# Side-chain replacements in an antibody Fv against a DUF1642 protein

The target was a DUF1642 domain-containing protein from the Terrabacteria group, possibly a single domain of it. Its site combined helix, strand and loop surfaces, with aromatic residues set among many charged ones.

Target sequence: MRSKKEKLYTVEIPNPNDKYCMNALKRLPSGKIQLVLLHRSNTRYFKNEEYQLTESEIKQDFEWAWQFAKPVEEK

Starting Fv: VH: QVQLVQSGAEVKKPGASVKVSCKASGYTFTDLIIHWVRQAPGQGLEWMGETDIKFDYITYNEKFKGKATMTRDTSTSTAYMELSSLRSEDTAVYYCTIENRYILDSRYWGQGTLVTVSS VL: DIVMTQTPLSLSVTPGQPASISCRSSQSVVNSGGYTYLEWYLQKPGQSPKLLIYKVSNRASGVPDRFSGSGSGTDFTLKISRVEAEDVGVYYCFQETYNPPTFGQGTKLEIK

Predicted structure:
Amino acid sequence: MRSKKEKLYTVEIPNPNDKYCMNALKRLPSGKIQLVLLHRSNTRYFKNEEYQLTESEIKQDFEWAWQFAKPVEEK
Amino acid sequence: QVQLVQSGAEVKKPGASVKVSCKASGYTFTDLIIHWVRQAPGQGLEWMGETDIKFDYITYNEKFKGKATMTRDTSTSTAYMELSSLRSEDTAVYYCTIENRYILDSRYWGQGTLVTVSS
Amino acid sequence: DIVMTQTPLSLSVTPGQPASISCRSSQSVVNSGGYTYLEWYLQKPGQSPKLLIYKVSNRASGVPDRFSGSGSGTDFTLKISRVEAEDVGVYYCFQETYNPPTFGQGTKLEIK
Repeated sequence: MRSKKEKLYTVEIPNPNDKYCMNALKRLPSGKIQLVLLHRSNTRYFKNEEYQLTESEIKQDFEWAWQFAKPVEEK
Repeated sequence: QVQLVQSGAEVKKPGASVKVSCKASGYTFTDLIIHWVRQAPGQGLEWMGETDIKFDYITYNEKFKGKATMTRDTSTSTAYMELSSLRSEDTAVYYCTIENRYILDSRYWGQGTLVTVSS
Repeated sequence: DIVMTQTPLSLSVTPGQPASISCRSSQSVVNSGGYTYLEWYLQKPGQSPKLLIYKVSNRASGVPDRFSGSGSGTDFTLKISRVEAEDVGVYYCFQETYNPPTFGQGTKLEIK
């Protein structure tokens, strides 16, 4: 018996130094998680799977950022 | 239950302004991206701009810069679009539509607000 | 701006028969990350538009499986395998890969 949808989260952190930018966690093709700076004009990023991360992916190197994680839900 | 309720129809004279409201419920307001779309009578749909509520960041379609001003009030969960210097070609139904950045396939539309500009 | 061109602009279909609507973009609507934010909407008479398909081929919640989307690059298709009376309205494709997001001009579907 195999089933699963692993729960996914988006991590978005306001940038206190520039209100037009934010920090987000992104999965790289290698599988490593990177903190990236995005301009807010990139309004479609939240639809990209590379910004939808598992709890374990986030906590690997970015446990401090878990407090900003918001679950991604499907209907 | 997700719901978008827009302000009622308006009749305006050329040169006036109008402010259309869009009250959202059923989602956390700060999770929303709110878009404005217009539809002139008998015509298709045209994207006017959007507000990222969480970051208070607005992206306008260049066509509507200077014509439209988009704002939001988080205390009342309401987005606004003000149209200035109205002309007869601004006659249209104006829709607000949302998506929730954390809920896939979460697009909902308001009922539309008819703005009629006539002399 | 990216122009989205729908064909046909009007379609009259016998109930139970298939329908197909084409949407062509004036330039690629695939971004550098390989994502295509191409949607299909139905606006039934007297109603607000309603999402049918997102990201080219994903059906929105509650949309019957007789609706399917396909395509890539610049050419996209919405198919209805068996048209029903409730499918009457105007269908729009919509790209939001690049700003400004743009709609096609619409395809009116009627029952013959």

Numbering is sequential along each chain. Binder residues are marked VH or VL, and unmarked residues belong to the target. All structures and outcomes were computed, with no affinity measurements behind them.

Initially, CDR-H2 lay against Y20 and R40, CDR-H3 reached E12, F46 and the tail from K70 to K75, and VL met the stretch from R44 to E50.

## 1. VH Y102N

The VH Y102N mutant was predicted to bind worse and was dropped. The CDR-H3 tyrosine had hydrogen-bonded to E12, packed against K70 and paired backbones with E73. Asparagine, which gave no reliable pose, was probably too short to span these partners.

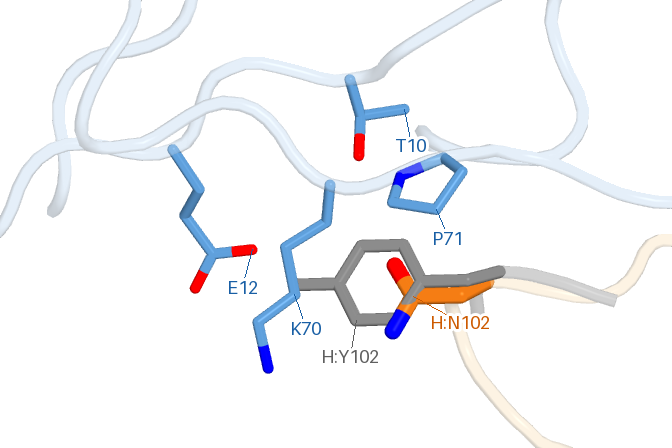
VH Y102N near target E12 and K70, with the old side chain gray, the new one orange and target residues blue. In every panel, a dashed line is a polar contact in that particular model; the text follows the consensus of the predictions, so the two can differ.

## 2. VH Y57W

The VH Y57W mutant showed improved predicted binding and became the running best. In CDR-H2, tyrosine had rested against Y20, H39, R40 and S41. Tryptophan kept Y20 and R40, reached C21 and M22, and hydrogen-bonded to the K19 backbone. Its larger ring apparently covered this partly nonpolar patch better.

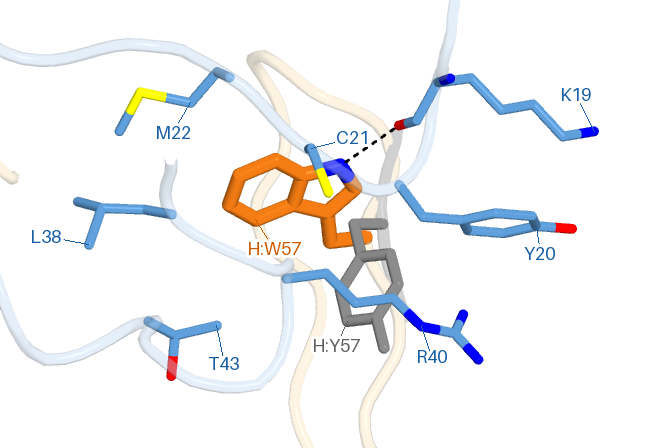
VH Y57W with target K19, Y20, C21, M22 and R40.

## 3. VH E50L, I58Y and E99H

With VH E50L, I58Y and E99H, the binder was expected to bind far less tightly. No dependable pose emerged. VH E50 and VH E99 had formed salt bridges with R44 and K47, respectively, while VH I58 only grazed R40. Removing both acids may have hurt, but the replacements were not separated.

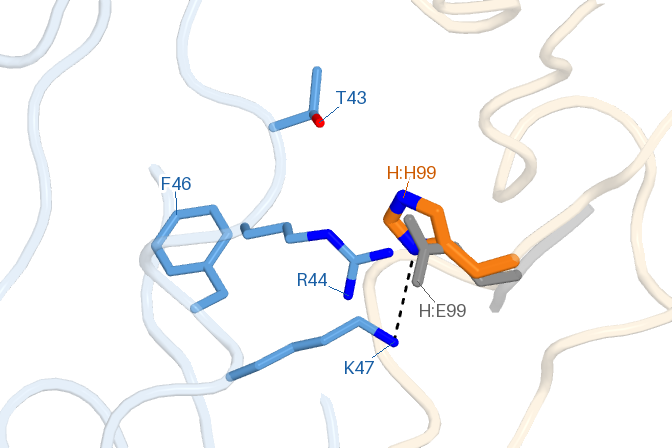
VH E99H beside target F46 and K47.

## 4. VH D31S, F55W and Y102V

Given VH D31S, F55W and Y102V, predicted binding dropped. Serine gave up a salt bridge with K70, while tryptophan added packing on E12 and P14. Valine kept the E73 backbone bond and touched P71, but lost tyrosine's hold on E12 and K70, a plausible contributor to the decline.

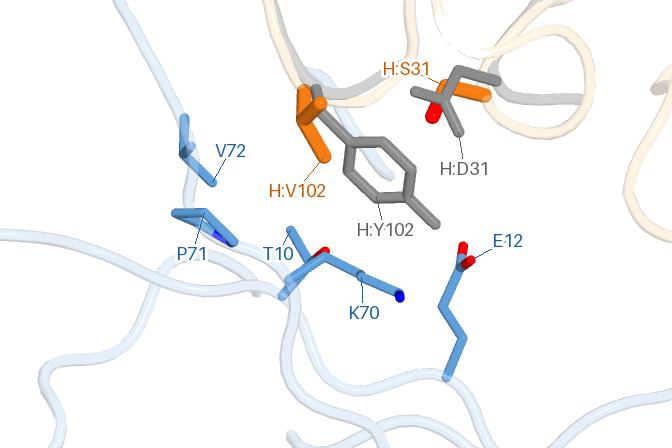
VH Y102V and D31S near target E12, K70 and P71.

## 5. VH I33E and Y102D, VL N99Q

VH I33E and Y102D with VL N99Q were expected to weaken binding greatly, and the pose was uncertain. VH I33 had packed on F46, and VL N99 had hydrogen-bonded to R44. New acids beside nonpolar F46 and acidic E12 were probably poor matches.

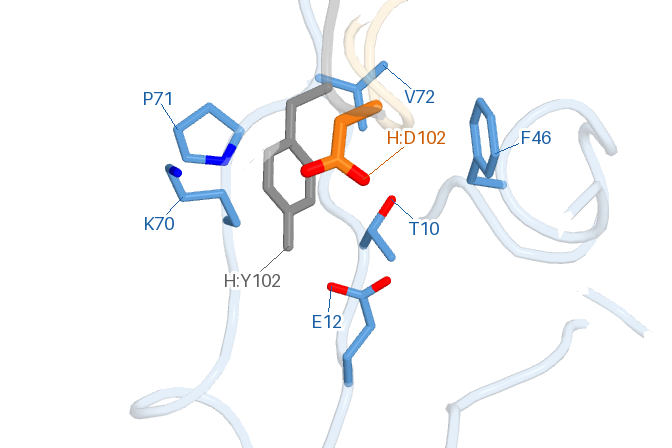
VH Y102D, overlaid on the earlier design's pose, near target E12 and K70.

## 6. VH W57Y and L104F, VL Y35N

The mutant carrying VH W57Y, VH L104F and VL Y35N was predicted to bind worse. Phenylalanine spread toward R2 and Q52 but lost leucine's backbone bond with K75, and asparagine kept hydrogen bonds around E49 and E50. Undoing the tryptophan probably contributed, as may the loss of polar bonds to E12 elsewhere.

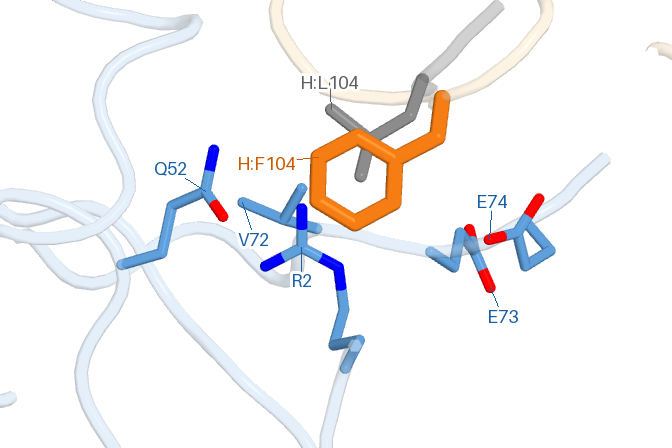
VH L104F among target R2, Q52, V72, E73 and E74.

## 7. VH N100H, VL G34R and Y35P

The mutant with VH N100H, VL G34R and VL Y35P showed improved predicted binding and became the running best. In CDR-L1, arginine packed on N48 and formed a salt bridge with E50, where glycine had made no lasting contact. Proline rested on E49, giving up tyrosine's hydrogen bonds. Histidine, like asparagine, only brushed F46. The new charge pair may have helped, though no replacement was tested alone.

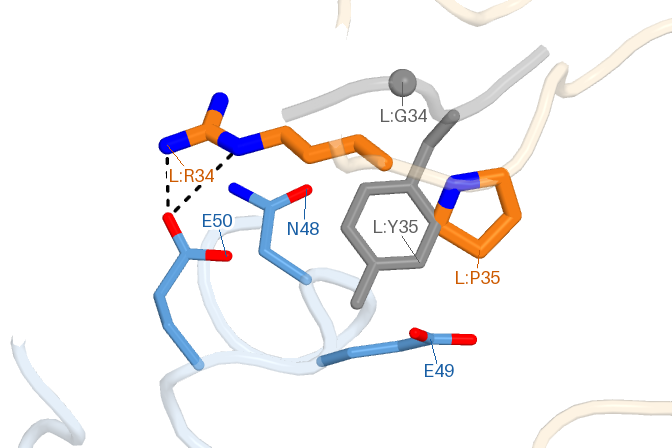
VL Y35P and G34R by target N48, E49 and E50, with the old binder overlaid on the new pose.

## 8. VH D105F

With VH D105F, the binder was expected to bind far more tightly, making this the running best. The CDR-H3 aspartate had lain against E74 and hydrogen-bonded to the K75 backbone. Phenylalanine packed on K47 and E74. It probably relieved repulsion from E74 while covering the nonpolar stems of both side chains.

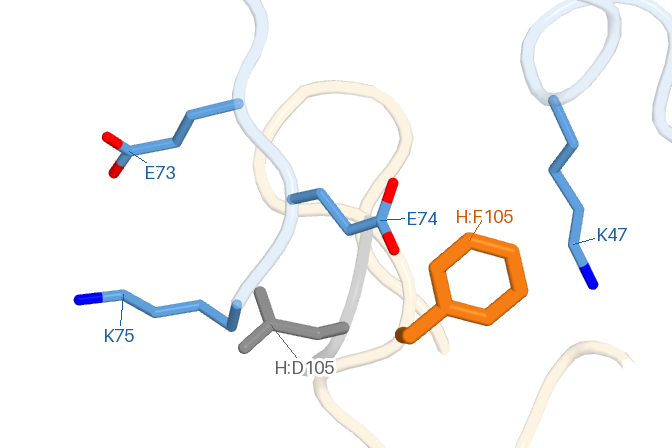
VH D105F with target K47, E74 and K75.

## 9. VL N58Y

Given VL N58Y, predicted binding stayed about level, and the running best was retained. Both residues barely reached E74 from CDR-L2, so the ring apparently found little to cover.

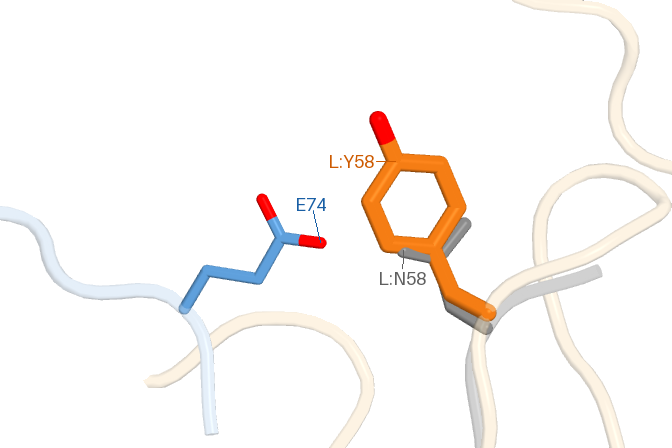
VL N58Y near target E74.

## 10. VH Y102R and L104E, VL N58D

VH Y102R and L104E with VL N58D were expected to weaken binding severely. No trustworthy pose remained. The VH L104 side chain had packed on F46 and V72, an unpromising setting for glutamate, and the VH Y102 ring was gone too.

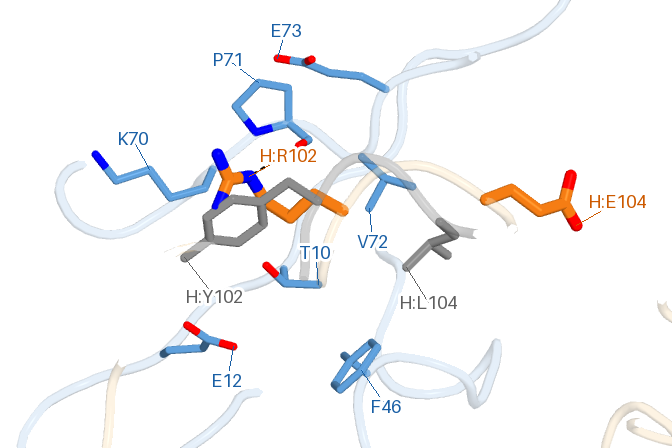
VH Y102R and L104E near target E12, F46, K70 and V72.

## 11. VH W57Y

The VH W57Y mutant was predicted to bind worse and was discarded. Tyrosine kept Y20 and R40 but lost C21, M22, H39 and the K19 backbone bond. This lone reversion supported tryptophan's value in the newer background.

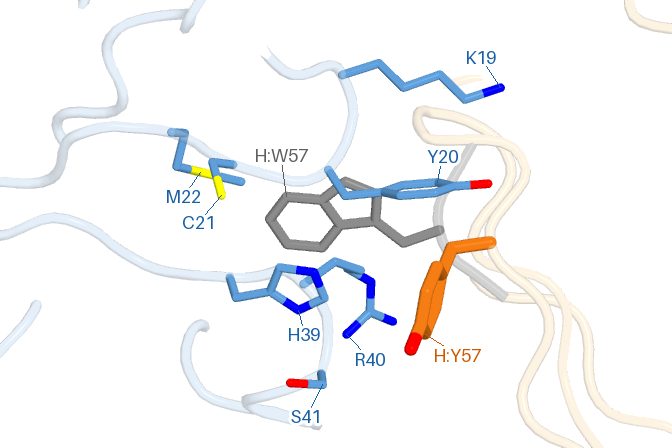
VH W57Y with target K19, Y20, C21, M22 and R40.

## 12. VH I103Y and L104A, VL Y54H

The mutant with VH I103Y, VH L104A and VL Y54H showed sharply reduced predicted binding and no credible pose. All had touched the tail: VH I103 at K75, VH L104 at V72 and E73, and framework VL Y54 at E74 and K75. Alanine may have left a cavity, but its share was unresolved.

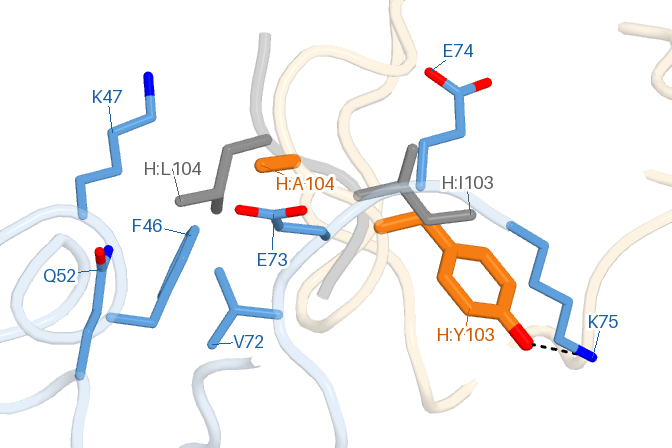
VH L104A and I103Y near target F46, V72 and K75.

## 13. VH Y102E, L104K and F105K

With VH Y102E, L104K and F105K, the binder was expected to bind far less tightly. The pose was again unreliable. Charges replaced CDR-H3 side chains that had packed on K70, F46 and K47, and probably could not supply the same nonpolar surface.

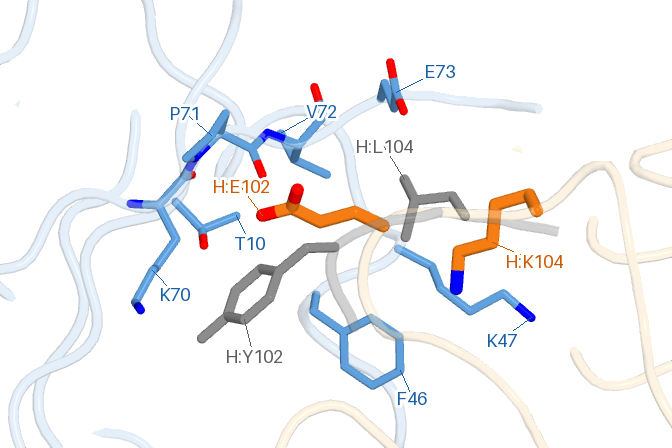
VH L104K and Y102E, overlaid on the earlier design's pose, near target F46, K70 and V72.

## 14. VH T59Y and Y102R, VL N58S

Given VH T59Y and Y102R with VL N58S, predicted binding fell. VH Y59 packed on T43 as threonine had, and serine lost a marginal contact with E74. Arginine kept K70 and E73 and bonded to the P71 backbone. Despite its charge, it did not replace tyrosine's bond to E12, which may have mattered.

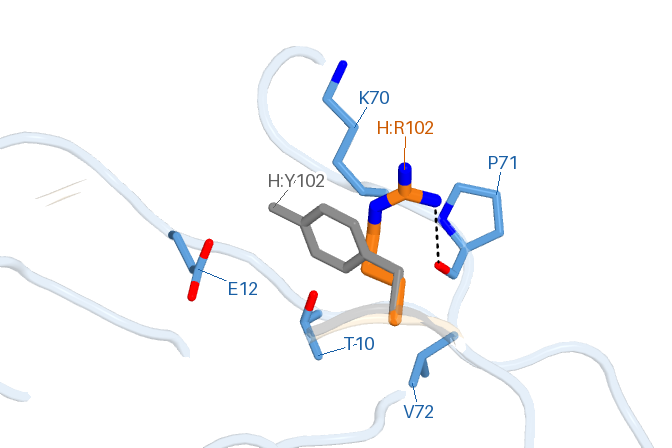
VH Y102R with target E12, K70 and P71.

## 15. VH E50D and W57E, VL Y37F

VH E50D and W57E with VL Y37F were expected to weaken binding greatly. Aspartate kept the R44 salt bridge, but VH E57 abandoned the patch from K19 to M22. Phenylalanine, lacking a hydroxyl, lost hydrogen bonds to N48 and the K47 backbone. The missing tryptophan likely explained part of the loss.

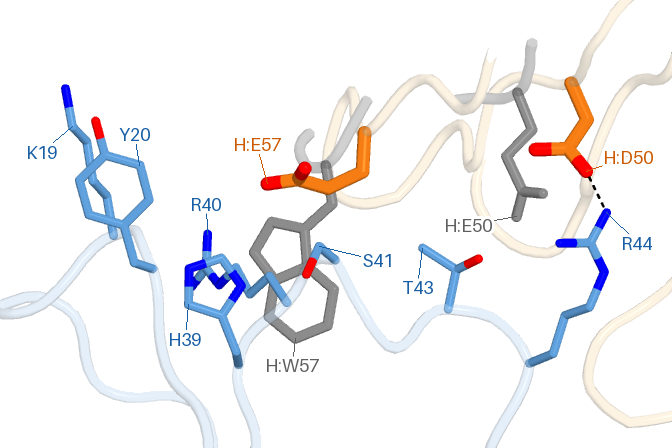
VH W57E and E50D near target Y20, R40, T43 and R44.

## 16. VH L104W

The VH L104W mutant was predicted to bind far worse and was rejected. Tryptophan retained leucine's backbone bonds and its packing on F46 and V72, and reached Q52. However, VH E99 lost contact with F46 and VH R101 with Y45, suggesting that the bulky ring disturbed the surrounding loop.

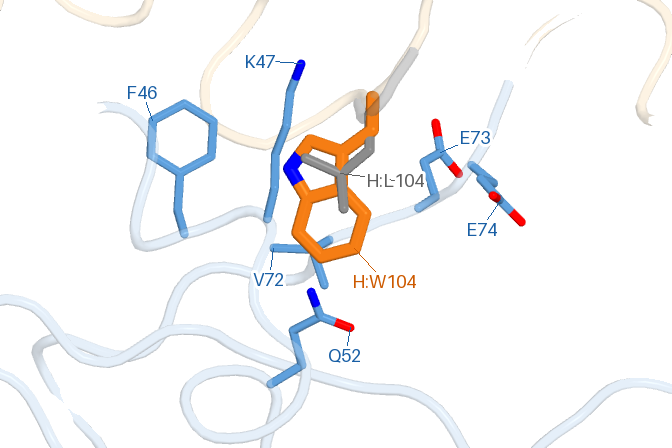
VH L104W among target F46, Q52 and V72.

## 17. VH E50Q

The VH E50Q mutant showed essentially unchanged predicted binding and was not kept. Glutamine packed on T43 and gave up the R44 salt bridge. That bridge seemed dispensable, perhaps because VL E96 also paired with R44.

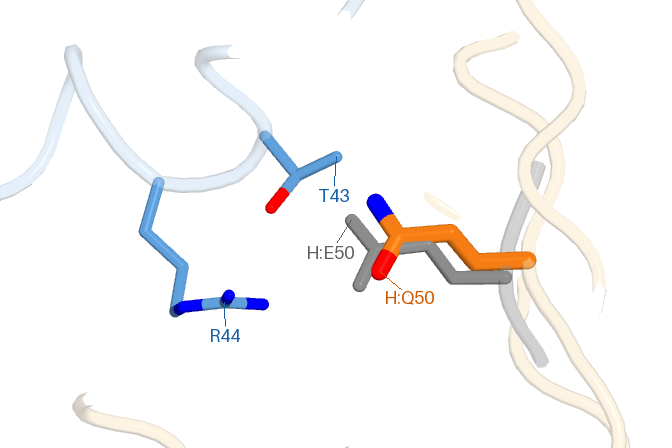
VH E50Q beside target T43 and R44.

## 18. VH I103D

With VH I103D, the binder was expected to bind less tightly. Aspartate packed on K75, as isoleucine had, and added a salt bridge, but VH L104 lost its backbone bond with K75. The charge pair apparently did not repay that loss and the cost of desolvation.

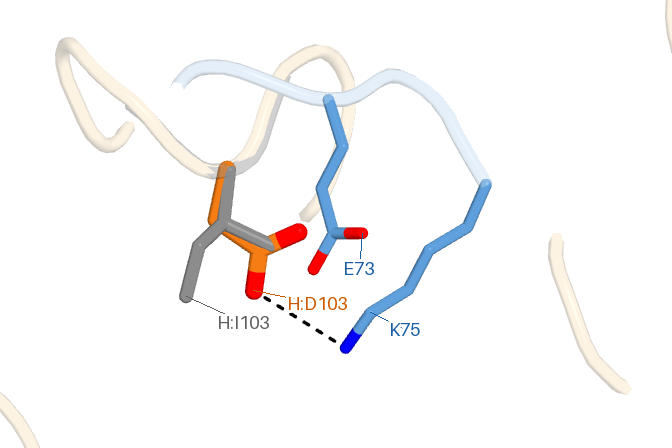
VH I103D near target E73 and K75.

## The resulting design

The overall best was mutant 8, carrying VH Y57W, N100H and D105F with VL G34R and Y35P. Its interface was modelled with confidence, and its predicted binding far exceeded that of the starting Fv.

Final Fv: VH: QVQLVQSGAEVKKPGASVKVSCKASGYTFTDLIIHWVRQAPGQGLEWMGETDIKFDWITYNEKFKGKATMTRDTSTSTAYMELSSLRSEDTAVYYCTIEHRYILFSRYWGQGTLVTVSS VL: DIVMTQTPLSLSVTPGQPASISCRSSQSVVNSGRPTYLEWYLQKPGQSPKLLIYKVSNRASGVPDRFSGSGSGTDFTLKISRVEAEDVGVYYCFQETYNPPTFGQGTKLEIK

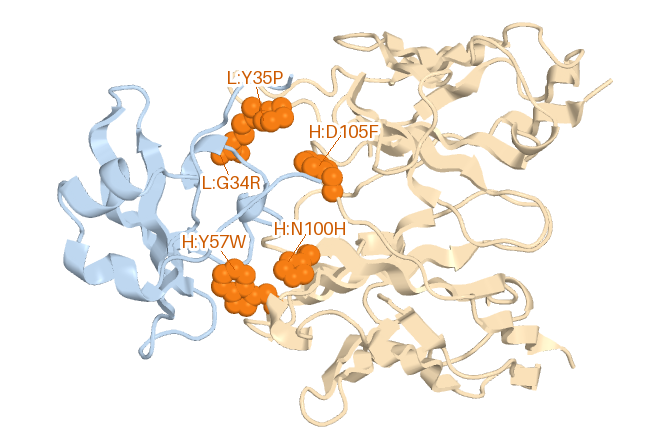
The final complex, with the target pale blue, the binder pale orange and side chains differing from the start as orange spheres.

## What the target wanted

The predictions favored aromatic packing in VH: tryptophan at 57 over the patch from K19 to M22, tyrosine at 102 between E12 and K70, and phenylalanine at 105 against K47 and E74. Medium-sized aliphatic residues suited VH 103 and 104, where the CDR-H3 backbone paired with the target's tail.

Around this core, the favored design kept VH E99 and VL E96 against K47, and VL Y37 hydrogen-bonded to N48. VL R34 and P35 faced the acidic E49 and E50, although their benefit was predicted only together with VH H100. VH 50 tolerated glutamine, and VL 58 tolerated tyrosine.

The predictions argued against smaller residues at VH 57, replacing VH Y102, enlarging VH L104 and placing charges at VH 102 to 105. Even on this highly charged site, close fit appeared to matter more than an extra salt bridge.